The target is an anti-sigmaB factor antagonist from the Bacillaceae, and the starting design is a 75-residue minibinder built on two helices joined by a loop.

Target sequence: MFLYELAKNGQNVDVYFKGDLDIEATEAMEAMFQEIRCFHTVSFDLSAVPFVDSTGIGLLVHFIDALKEDGKQVMIFGIQPEVNEVFRIVQLEEILGVPMFCQSRGDQLE

Starting design: NDEERKRLEELVAYREGWFEFFENIYDDMLEDYENGKDSDFGSPETIERFKKMYDRSREKFDKYIEKKYKEIEQQ

Here is the predicted structure of the unmutated complex.
């Protein structure tokens, strides 16, 4: 089961995903998108996402592109090694044009 | 209803585009391997993992879409 949790702070929101990022994440991603529309800066944490597939990639691109079109600043943290392999194969960073890190946000922002 | 069906059709079209993108990557990985190119993503193990991920992704998507169409028809 795919879930998300939000940590809100002013105009910033941190979105913590949990579970496999595949087609079954669709409804959760739709709900997440509606909840975070009022924030300016969005960080996604994938530390609890052990697997991603082609449909999950499509979901991620769809919603991050929509957030960027809304003028939001978007970053991705906590990318696990197996997930990063897929991200590198598809060149996701080039597709999305957002900062992407394997470290968690706390480690990266020290 | 007609709005839900249209949304589902758009989802299918979007996903088919991504499946084609991944298929092209898989074909490139195979070609690089067959031509002896030195690539991090050209190993047989990586190609096999990528293919298995794709096949499973396609199967899950087909089942999800079938379920959604049945839900619309039962309204």
């Amino acid at each position: 089961m795919f879930l998300y949790e939000l940590a809100k702070n002013g105009q910033n929101v941190d979105v913590y995903f949990k579970g496999d990022l595949d087609i079954e994440a669709t409804e959760a991603m739709e709900a997440m998108f509606q909840e975070i529309r009022c924030f300016h800066t969005v960080s996604f944490d994938l530390s609890a996402v052990p697997f991603v597939d082609s449909t999950g990639i499509g979901l991620l691109v769809h919603f991050i592109d929509a957030l960027k079109e809304d003028g939001k600043q978007v970053m991705i943290f906590g990318i696990q090694p197996e997930v990063n392999e897929v991200f590198r194969i598809v060149q996701l960073e080039e597709i999305l044009g957002v900062p992407m890190f394997c470290q968690s946000r706390g480690d990266q922002l020290e | 209803n007609d709005e839900e069906r249209k949304r589902l059709e758009e989802l299918v079209a979007y996903r088919e585009g991504w499946f084609e993108f991944f298929e092209n990557i898989y074909d490139d990985m195979l070609e690089d391997y067959e031509n002896g190119k030195d690539s991090d993503f050209g190993s047989p193990e990586t190609i096999e993992r990528f293919k298995k991920m794709y096949d499973r992704s396609r199967e899950k998507f087909d089942k999800y879409i079938e379920k959604k169409y049945k839900e619309i028809e039962q309204q």

The binder's first helix lays Tyr14, Trp18, Phe19, Phe21 and Phe22 across a largely nonpolar surface that includes target Ile57, Gly58, Val61, Val90 and Ile95. Its second helix covers target Ile23, Phe51 and Ile89, and salt bridges to target Asp22, Glu27, Glu85 and Arg88 line the edges.

All structures and binding effects described here are computed, not measured. Each variant mutates the best binder so far, called the template, and is compared with it.

## Tyr14→Leu + Ile25→Leu

Both residues lie in the first helix. Tyr14 rests against target Gly58 and His62 and hydrogen-bonds to the backbone there, while Ile25 touches target Val90. The variant is predicted to lose affinity, so the starting design remains the template.

Leu25 reaches target Ile89 as well as Val90, but Leu14 keeps only its contact with His62. Leucine has no hydroxyl to offer the backbone, which may explain the loss, although the mutations are not tested separately.

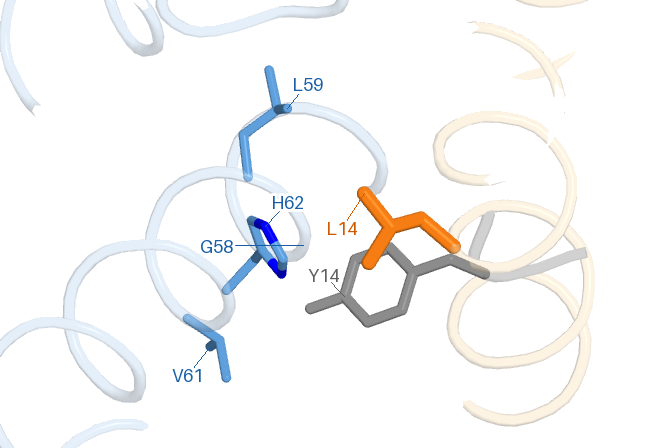
Tyr14→Leu beside target Gly58 and His62, with the old side chain in gray, the new one in orange and target residues in blue. Dashes in these pictures mark polar contacts in a single prediction; the text goes by what most predictions agree on, which may be fewer bonds.

## Leu11→Phe + Asp32→Ala

Neither Leu11 nor Asp32, both in the first helix, makes a lasting contact with the target. Following these mutations, the target is expected to be bound better, and the variant becomes the template.

Phe11 now lies against target Ile23 and Thr26, whereas Ala32 stays clear of the interface. The larger ring plausibly covers nonpolar surface beyond leucine's reach, though removing the charge at position 32 may also contribute.

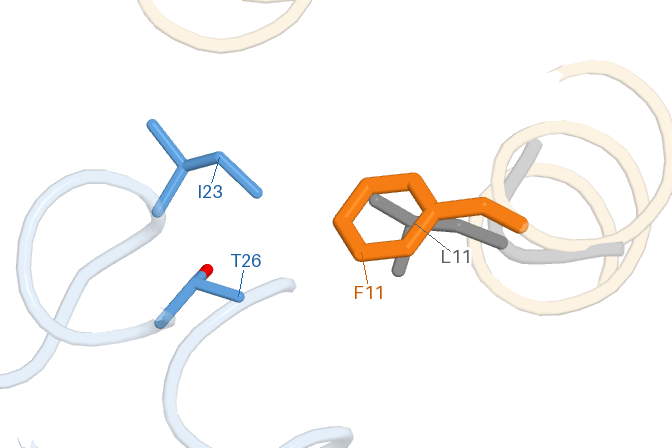
Leu11→Phe with target Ile23 and Thr26.

## Trp18→Gly + Tyr64→Phe

Trp18 spans target Ile57, Gly58, Val61 and Ile95. Tyr64, in the second helix, contacts target Ile23 and Glu27 and hydrogen-bonds to the latter. The binder bearing both mutations is modelled to engage the target far less tightly than the template does.

Gly18 makes no stable contact, and Phe64 retains only target Ile23. Removing the indole probably uncovers a broad hydrophobic patch, and glycine also tends to destabilize helices. The missing hydrogen bond may add to the cost.

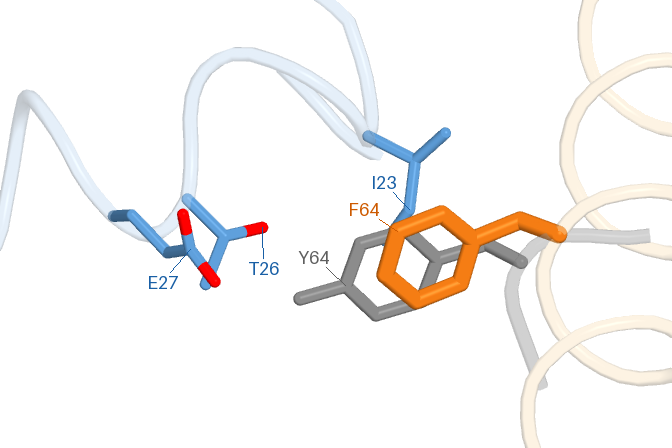
Tyr64→Phe with target Ile23, Thr26 and Glu27.

## Phe11→Trp + Ile25→Met

Phe11 covers target Ile23 and Thr26, and Ile25 meets target Val90. With tryptophan and methionine in place, the binder is predicted to underperform the template by a wide margin.

No reliable binding arrangement emerges, so contacts cannot explain the result. The indole may be too bulky for this site, or flexible methionine may fit less snugly than isoleucine.

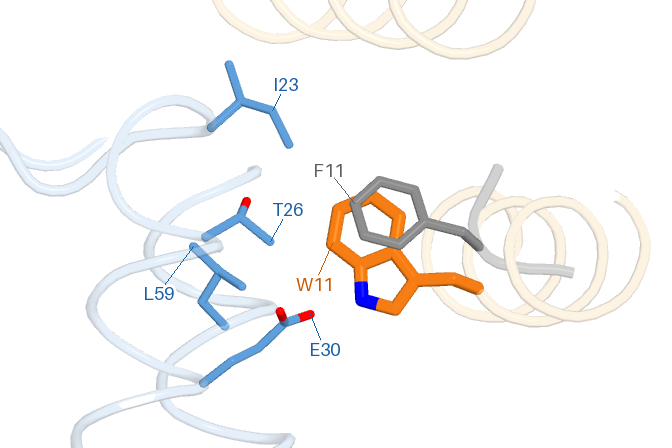
Phe11→Trp with target Ile23, Thr26, Glu30 and Leu59.

## Phe21→Leu + Phe22→Leu

These neighbouring rings share target Val90, with Phe21 also touching target Ile95 and Phe22 touching target Ser54 and Ile57. For this variant, computed affinity falls steeply relative to the template.

The binder can no longer be placed with confidence. Leucine is still hydrophobic but is smaller and lacks a flat face, suggesting that size or shape matters at one or both positions.

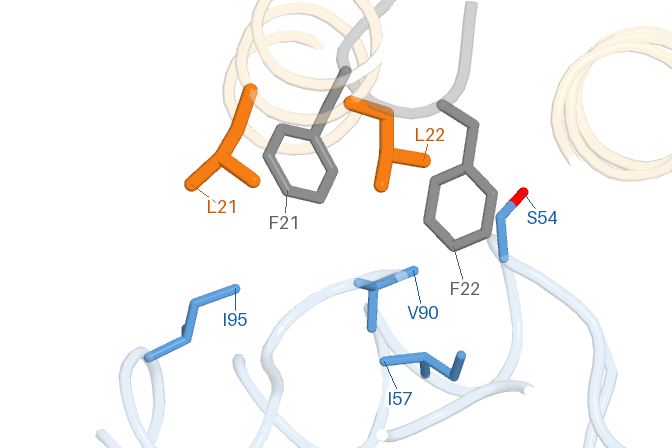
Phe21→Leu + Phe22→Leu with target Ser54, Ile57, Val90 and Ile95.

## Phe19→Leu + Met29→Phe

In the first helix, Phe19 sits against target Ser54 and Thr55, while Met29 only grazes target Ile89. Carrying these mutations, the binder forms a predicted interaction much weaker than the template's.

Leu19 scarcely reaches the serine and threonine, and Phe29 finds no regular partner. The binder's Arg15 gains contacts, but its Phe21 and Phe61 lose target Ile95 and Ile23, respectively. The ring at position 19 may therefore help seat both helices, unless the added bulk at 29 is what disturbs them.

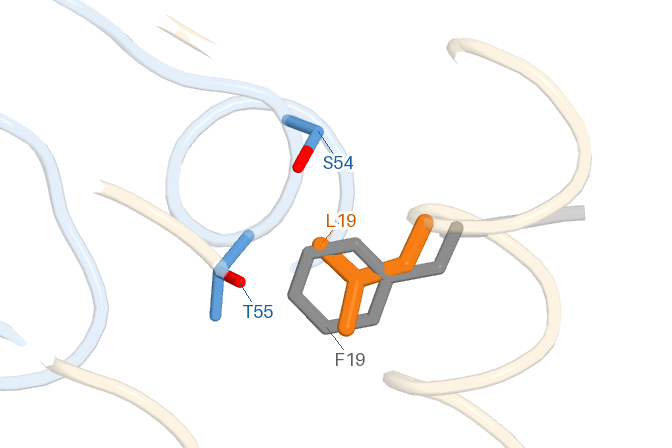
Phe19→Leu with target Ser54 and Thr55.

## Phe22→Ala + Lys68→Arg

Phe22 contacts target Ser54, Ile57 and Val90, and Lys68, in the second helix, forms a salt bridge with target Glu27. The variant is expected to lose much of the template's affinity.

Its position on the target is uncertain. Since arginine preserves the positive charge, the likelier cause is the gap left when a phenyl ring gives way to alanine's small side chain.

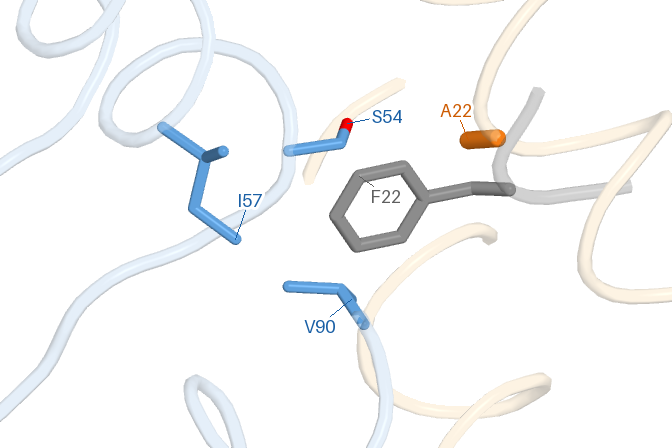
Phe22→Ala with target Ser54, Ile57 and Val90.

## Asp28→Glu + Gln74→Asn

Asp28 in the first helix and Gln74 at the end of the second have no persistent target contacts. Following these mutations, the target is predicted to be bound about as well as by the template, which is retained.

Neither new residue engages the target. Each differs from its predecessor by one methylene group, a change that presumably matters little away from the interface.

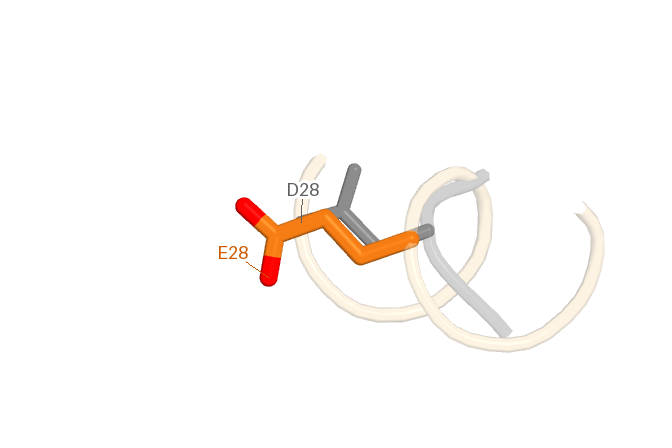
Asp28→Glu, with no target residue close enough to be drawn.

## Glu4→Ala + Glu66→Ala

These glutamates, one in each helix, make no regular contact with the target. The binder bearing both alanines is computed to engage the target about as tightly as the template does, and is not carried forward.

The alanines also stay off the interface. The two negative charges appear dispensable, and alanine is generally comfortable in a helix.

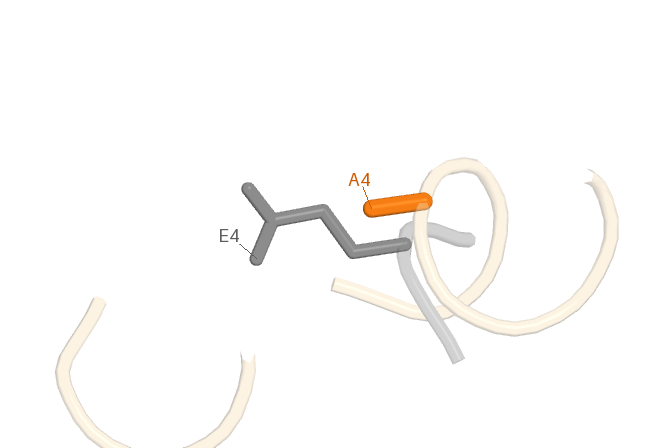
Glu4→Ala, with no target residue near enough to appear.

## Ile25→Leu + Phe41→Lys

Ile25 touches target Val90, and Phe41, in the loop, brushes target Ile89. With these mutations in place, the binder is predicted to underperform the template.

Leu25 again adds target Ile89, and Lys41 both contacts that residue and hydrogen-bonds to its backbone. However, binder Phe19 loses target Ser54 and binder Phe21 loses target Ile95, so local gains may come at the expense of the aromatic core. Both Leu25 variants fare worse, which casts suspicion on that mutation without isolating it.

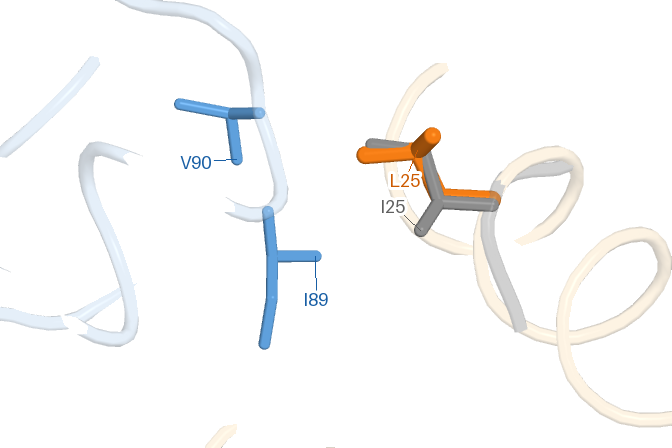
Ile25→Leu with target Ile89 and Val90.

## Phe50→Tyr + Met53→Phe

In the second helix, Phe50 rests on target Ile89, and Met53 lies against target Phe51 and Asp53. For this variant, predicted affinity drops sharply relative to the template.

No dependable model of the complex results, leaving the cause open. A rigid ring may not fit where methionine bends against the target's loop, or the tyrosine hydroxyl may be buried without a partner.

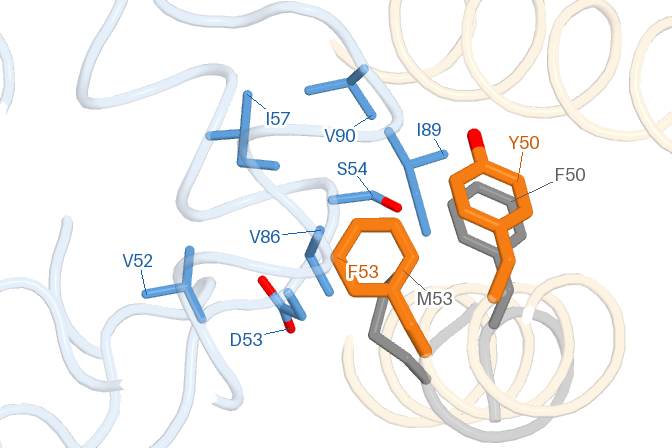
Phe50→Tyr + Met53→Phe with target Val52, Asp53, Val86 and Ile89.

## Tyr14→Leu + Trp18→Tyr

In the template, Tyr14 hydrogen-bonds to the backbone of target Gly58 and touches target His62, while Trp18 covers target Ile57, Gly58, Val61 and Ile95. Carrying both mutations, the binder forms an interaction modelled as far weaker than the template's.

Leu14 again lacks the hydrogen bond, and Tyr18 keeps target Gly58 and Val61 but loses both isoleucines. As with Gly18, the result suggests that this patch favors the full breadth of an indole.

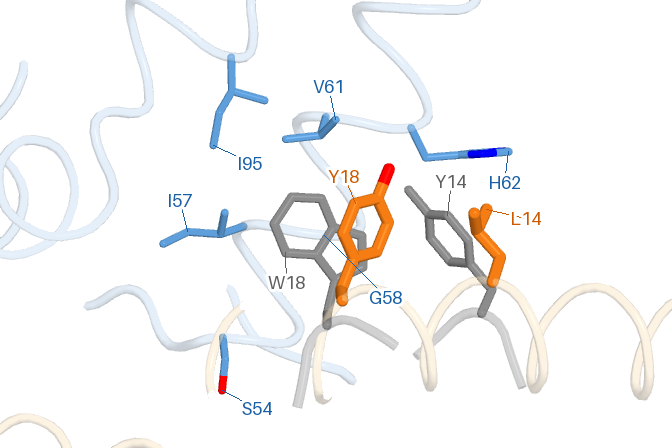
Tyr14→Leu + Trp18→Tyr with target Ile57, Gly58, Val61, His62 and Ile95.

## Phe22→Gln + Met53→Phe

Phe22 meets target Ser54, Ile57 and Val90, and Met53 meets target Phe51 and Asp53. The variant is predicted to suffer a large loss of affinity.

The binder has no well-defined placement. Glutamine would put a polar amide against mostly nonpolar side chains, but Phe53 has already appeared in another poorly placed variant, so either could be responsible.

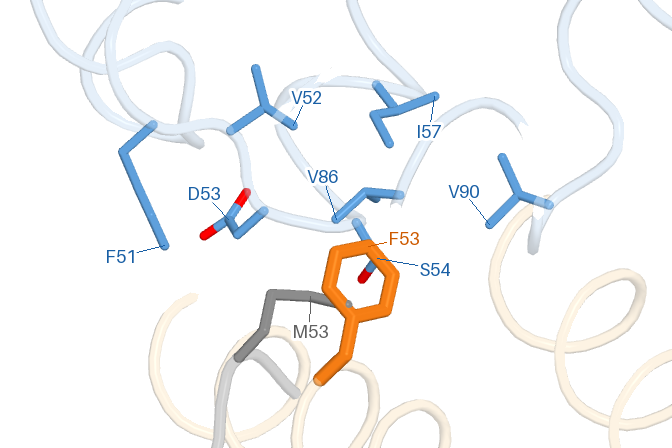
Met53→Phe with target Phe51, Val52, Asp53 and Ser54.

## Phe22→Val + Phe41→Tyr

Phe22 bridges target Ser54, Ile57 and Val90, whereas Phe41 makes only glancing contact with target Ile89. Following these mutations, the target is expected to be bound far worse than by the template.

Tyr41 remains marginal, but Val22 reaches only target Ser54, and binder Phe19 loses its contacts with target Ser54 and Thr55. Valine seems too short for the site. Leucine, alanine, glutamine and valine at position 22 all accompany large predicted losses, pointing to a need for the ring, though none is tested alone.

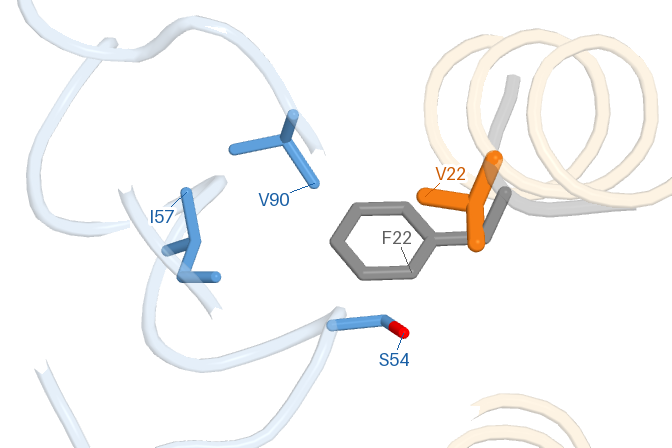
Phe22→Val with target Ser54, Ile57 and Val90.

## Arg15→His + Thr46→Lys

Arg15 in the first helix only skims target Leu59, and Thr46 in the second has slight contact with target Glu85 and Ile89. The binder bearing these mutations is predicted to engage the target far more tightly, and it becomes the template.

His15 settles against target Thr55, Gly58 and Leu59, where a compact ring may fit better than a long, charged chain. Lys46 forms a salt bridge with target Glu85, despite lying near the like charge of target Arg88, and binder Asp40 no longer sits close to Glu85. Better packing and charge pairing could both contribute.

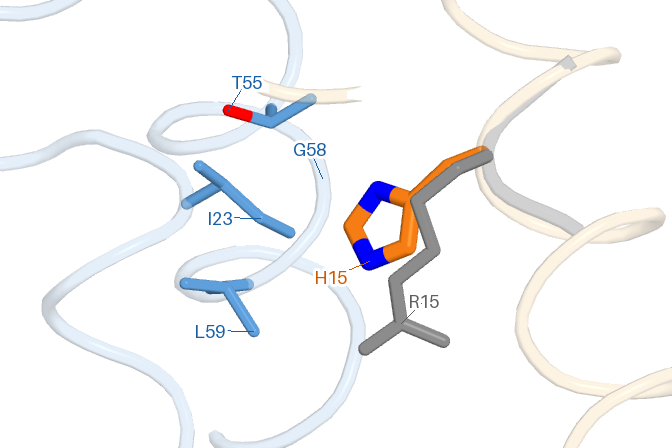
Arg15→His with target Thr55, Gly58 and Leu59.

## Phe21→Tyr + Asp40→Glu

Phe21 contacts target Val90 and Ile95, and Asp40, in the loop, forms a salt bridge with target Arg88. With these mutations in place, the binder roughly matches the template in predicted affinity and is not adopted.

Tyr21 keeps both contacts and adds a hydrogen bond to the backbone of target Val90, while Glu40 loses the salt bridge. The effects may cancel, or both may be small.

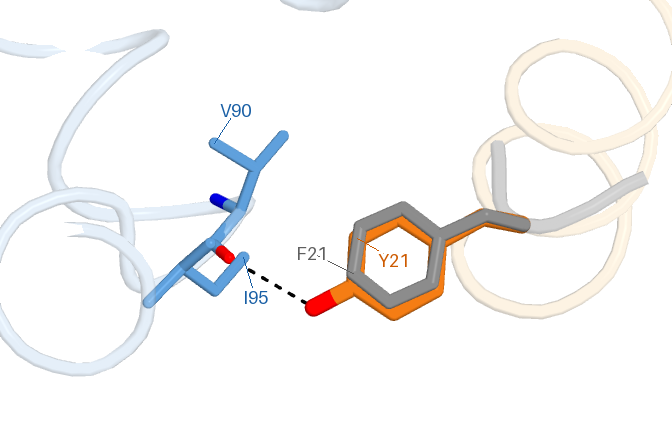
Phe21→Tyr with target Val90 and Ile95.

## The resulting design

The best design carries Leu11→Phe + Arg15→His + Asp32→Ala + Thr46→Lys. Its interface is modelled with confidence, and it is predicted to bind far better than the starting design.

Final design: NDEERKRLEEFVAYHEGWFEFFENIYDDMLEAYENGKDSDFGSPEKIERFKKMYDRSREKFDKYIEKKYKEIEQQ

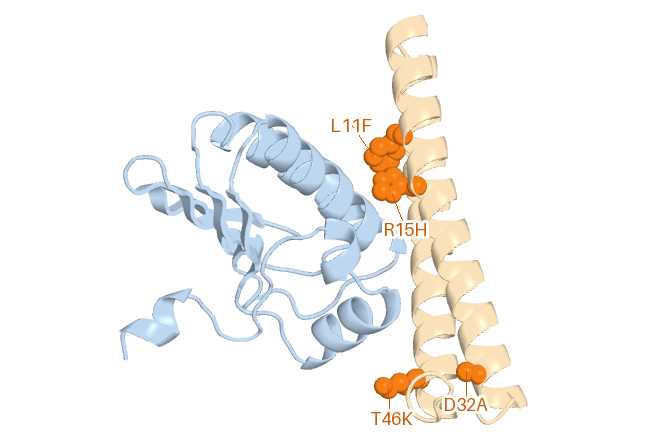
The final complex, with the target in pale blue, the binder in pale orange and side chains that differ from the start as orange spheres.

## What the target asks of a binder

The predictions favor a broad aromatic face on the first helix, with the caveat that every mutation is tested as part of a pair. Binder Trp18 and Phe22 appear central, covering target Ile57, Val61, Val90 and Ile95 between them. Around them, the favored residues are Phe19 against target Ser54 and Thr55, Tyr14 bonding to the backbone at target Gly58, Ile25 on target Val90, and phenylalanine or tyrosine at position 21. Phe11 and His15 extend this face over target Ile23, Thr26 and Leu59.

On the second helix, the predictions favor keeping Phe50, Met53 and Tyr64. The acidic rim of the target is met by positive side chains: binder Lys46 and Arg49 pair with target Glu85, binder Arg56 with target Asp20, binder Lys60 with target Asp22, and binder Lys68 with target Glu27. Binder positions 4, 28, 66 and 74 tolerate the changes tried.

The changes to avoid are chiefly smaller or non-aromatic replacements in the aromatic core. Extra bulk is no sure remedy, since variants with tryptophan at binder position 11 or phenylalanine at 29 or 53 are all predicted to bind far worse.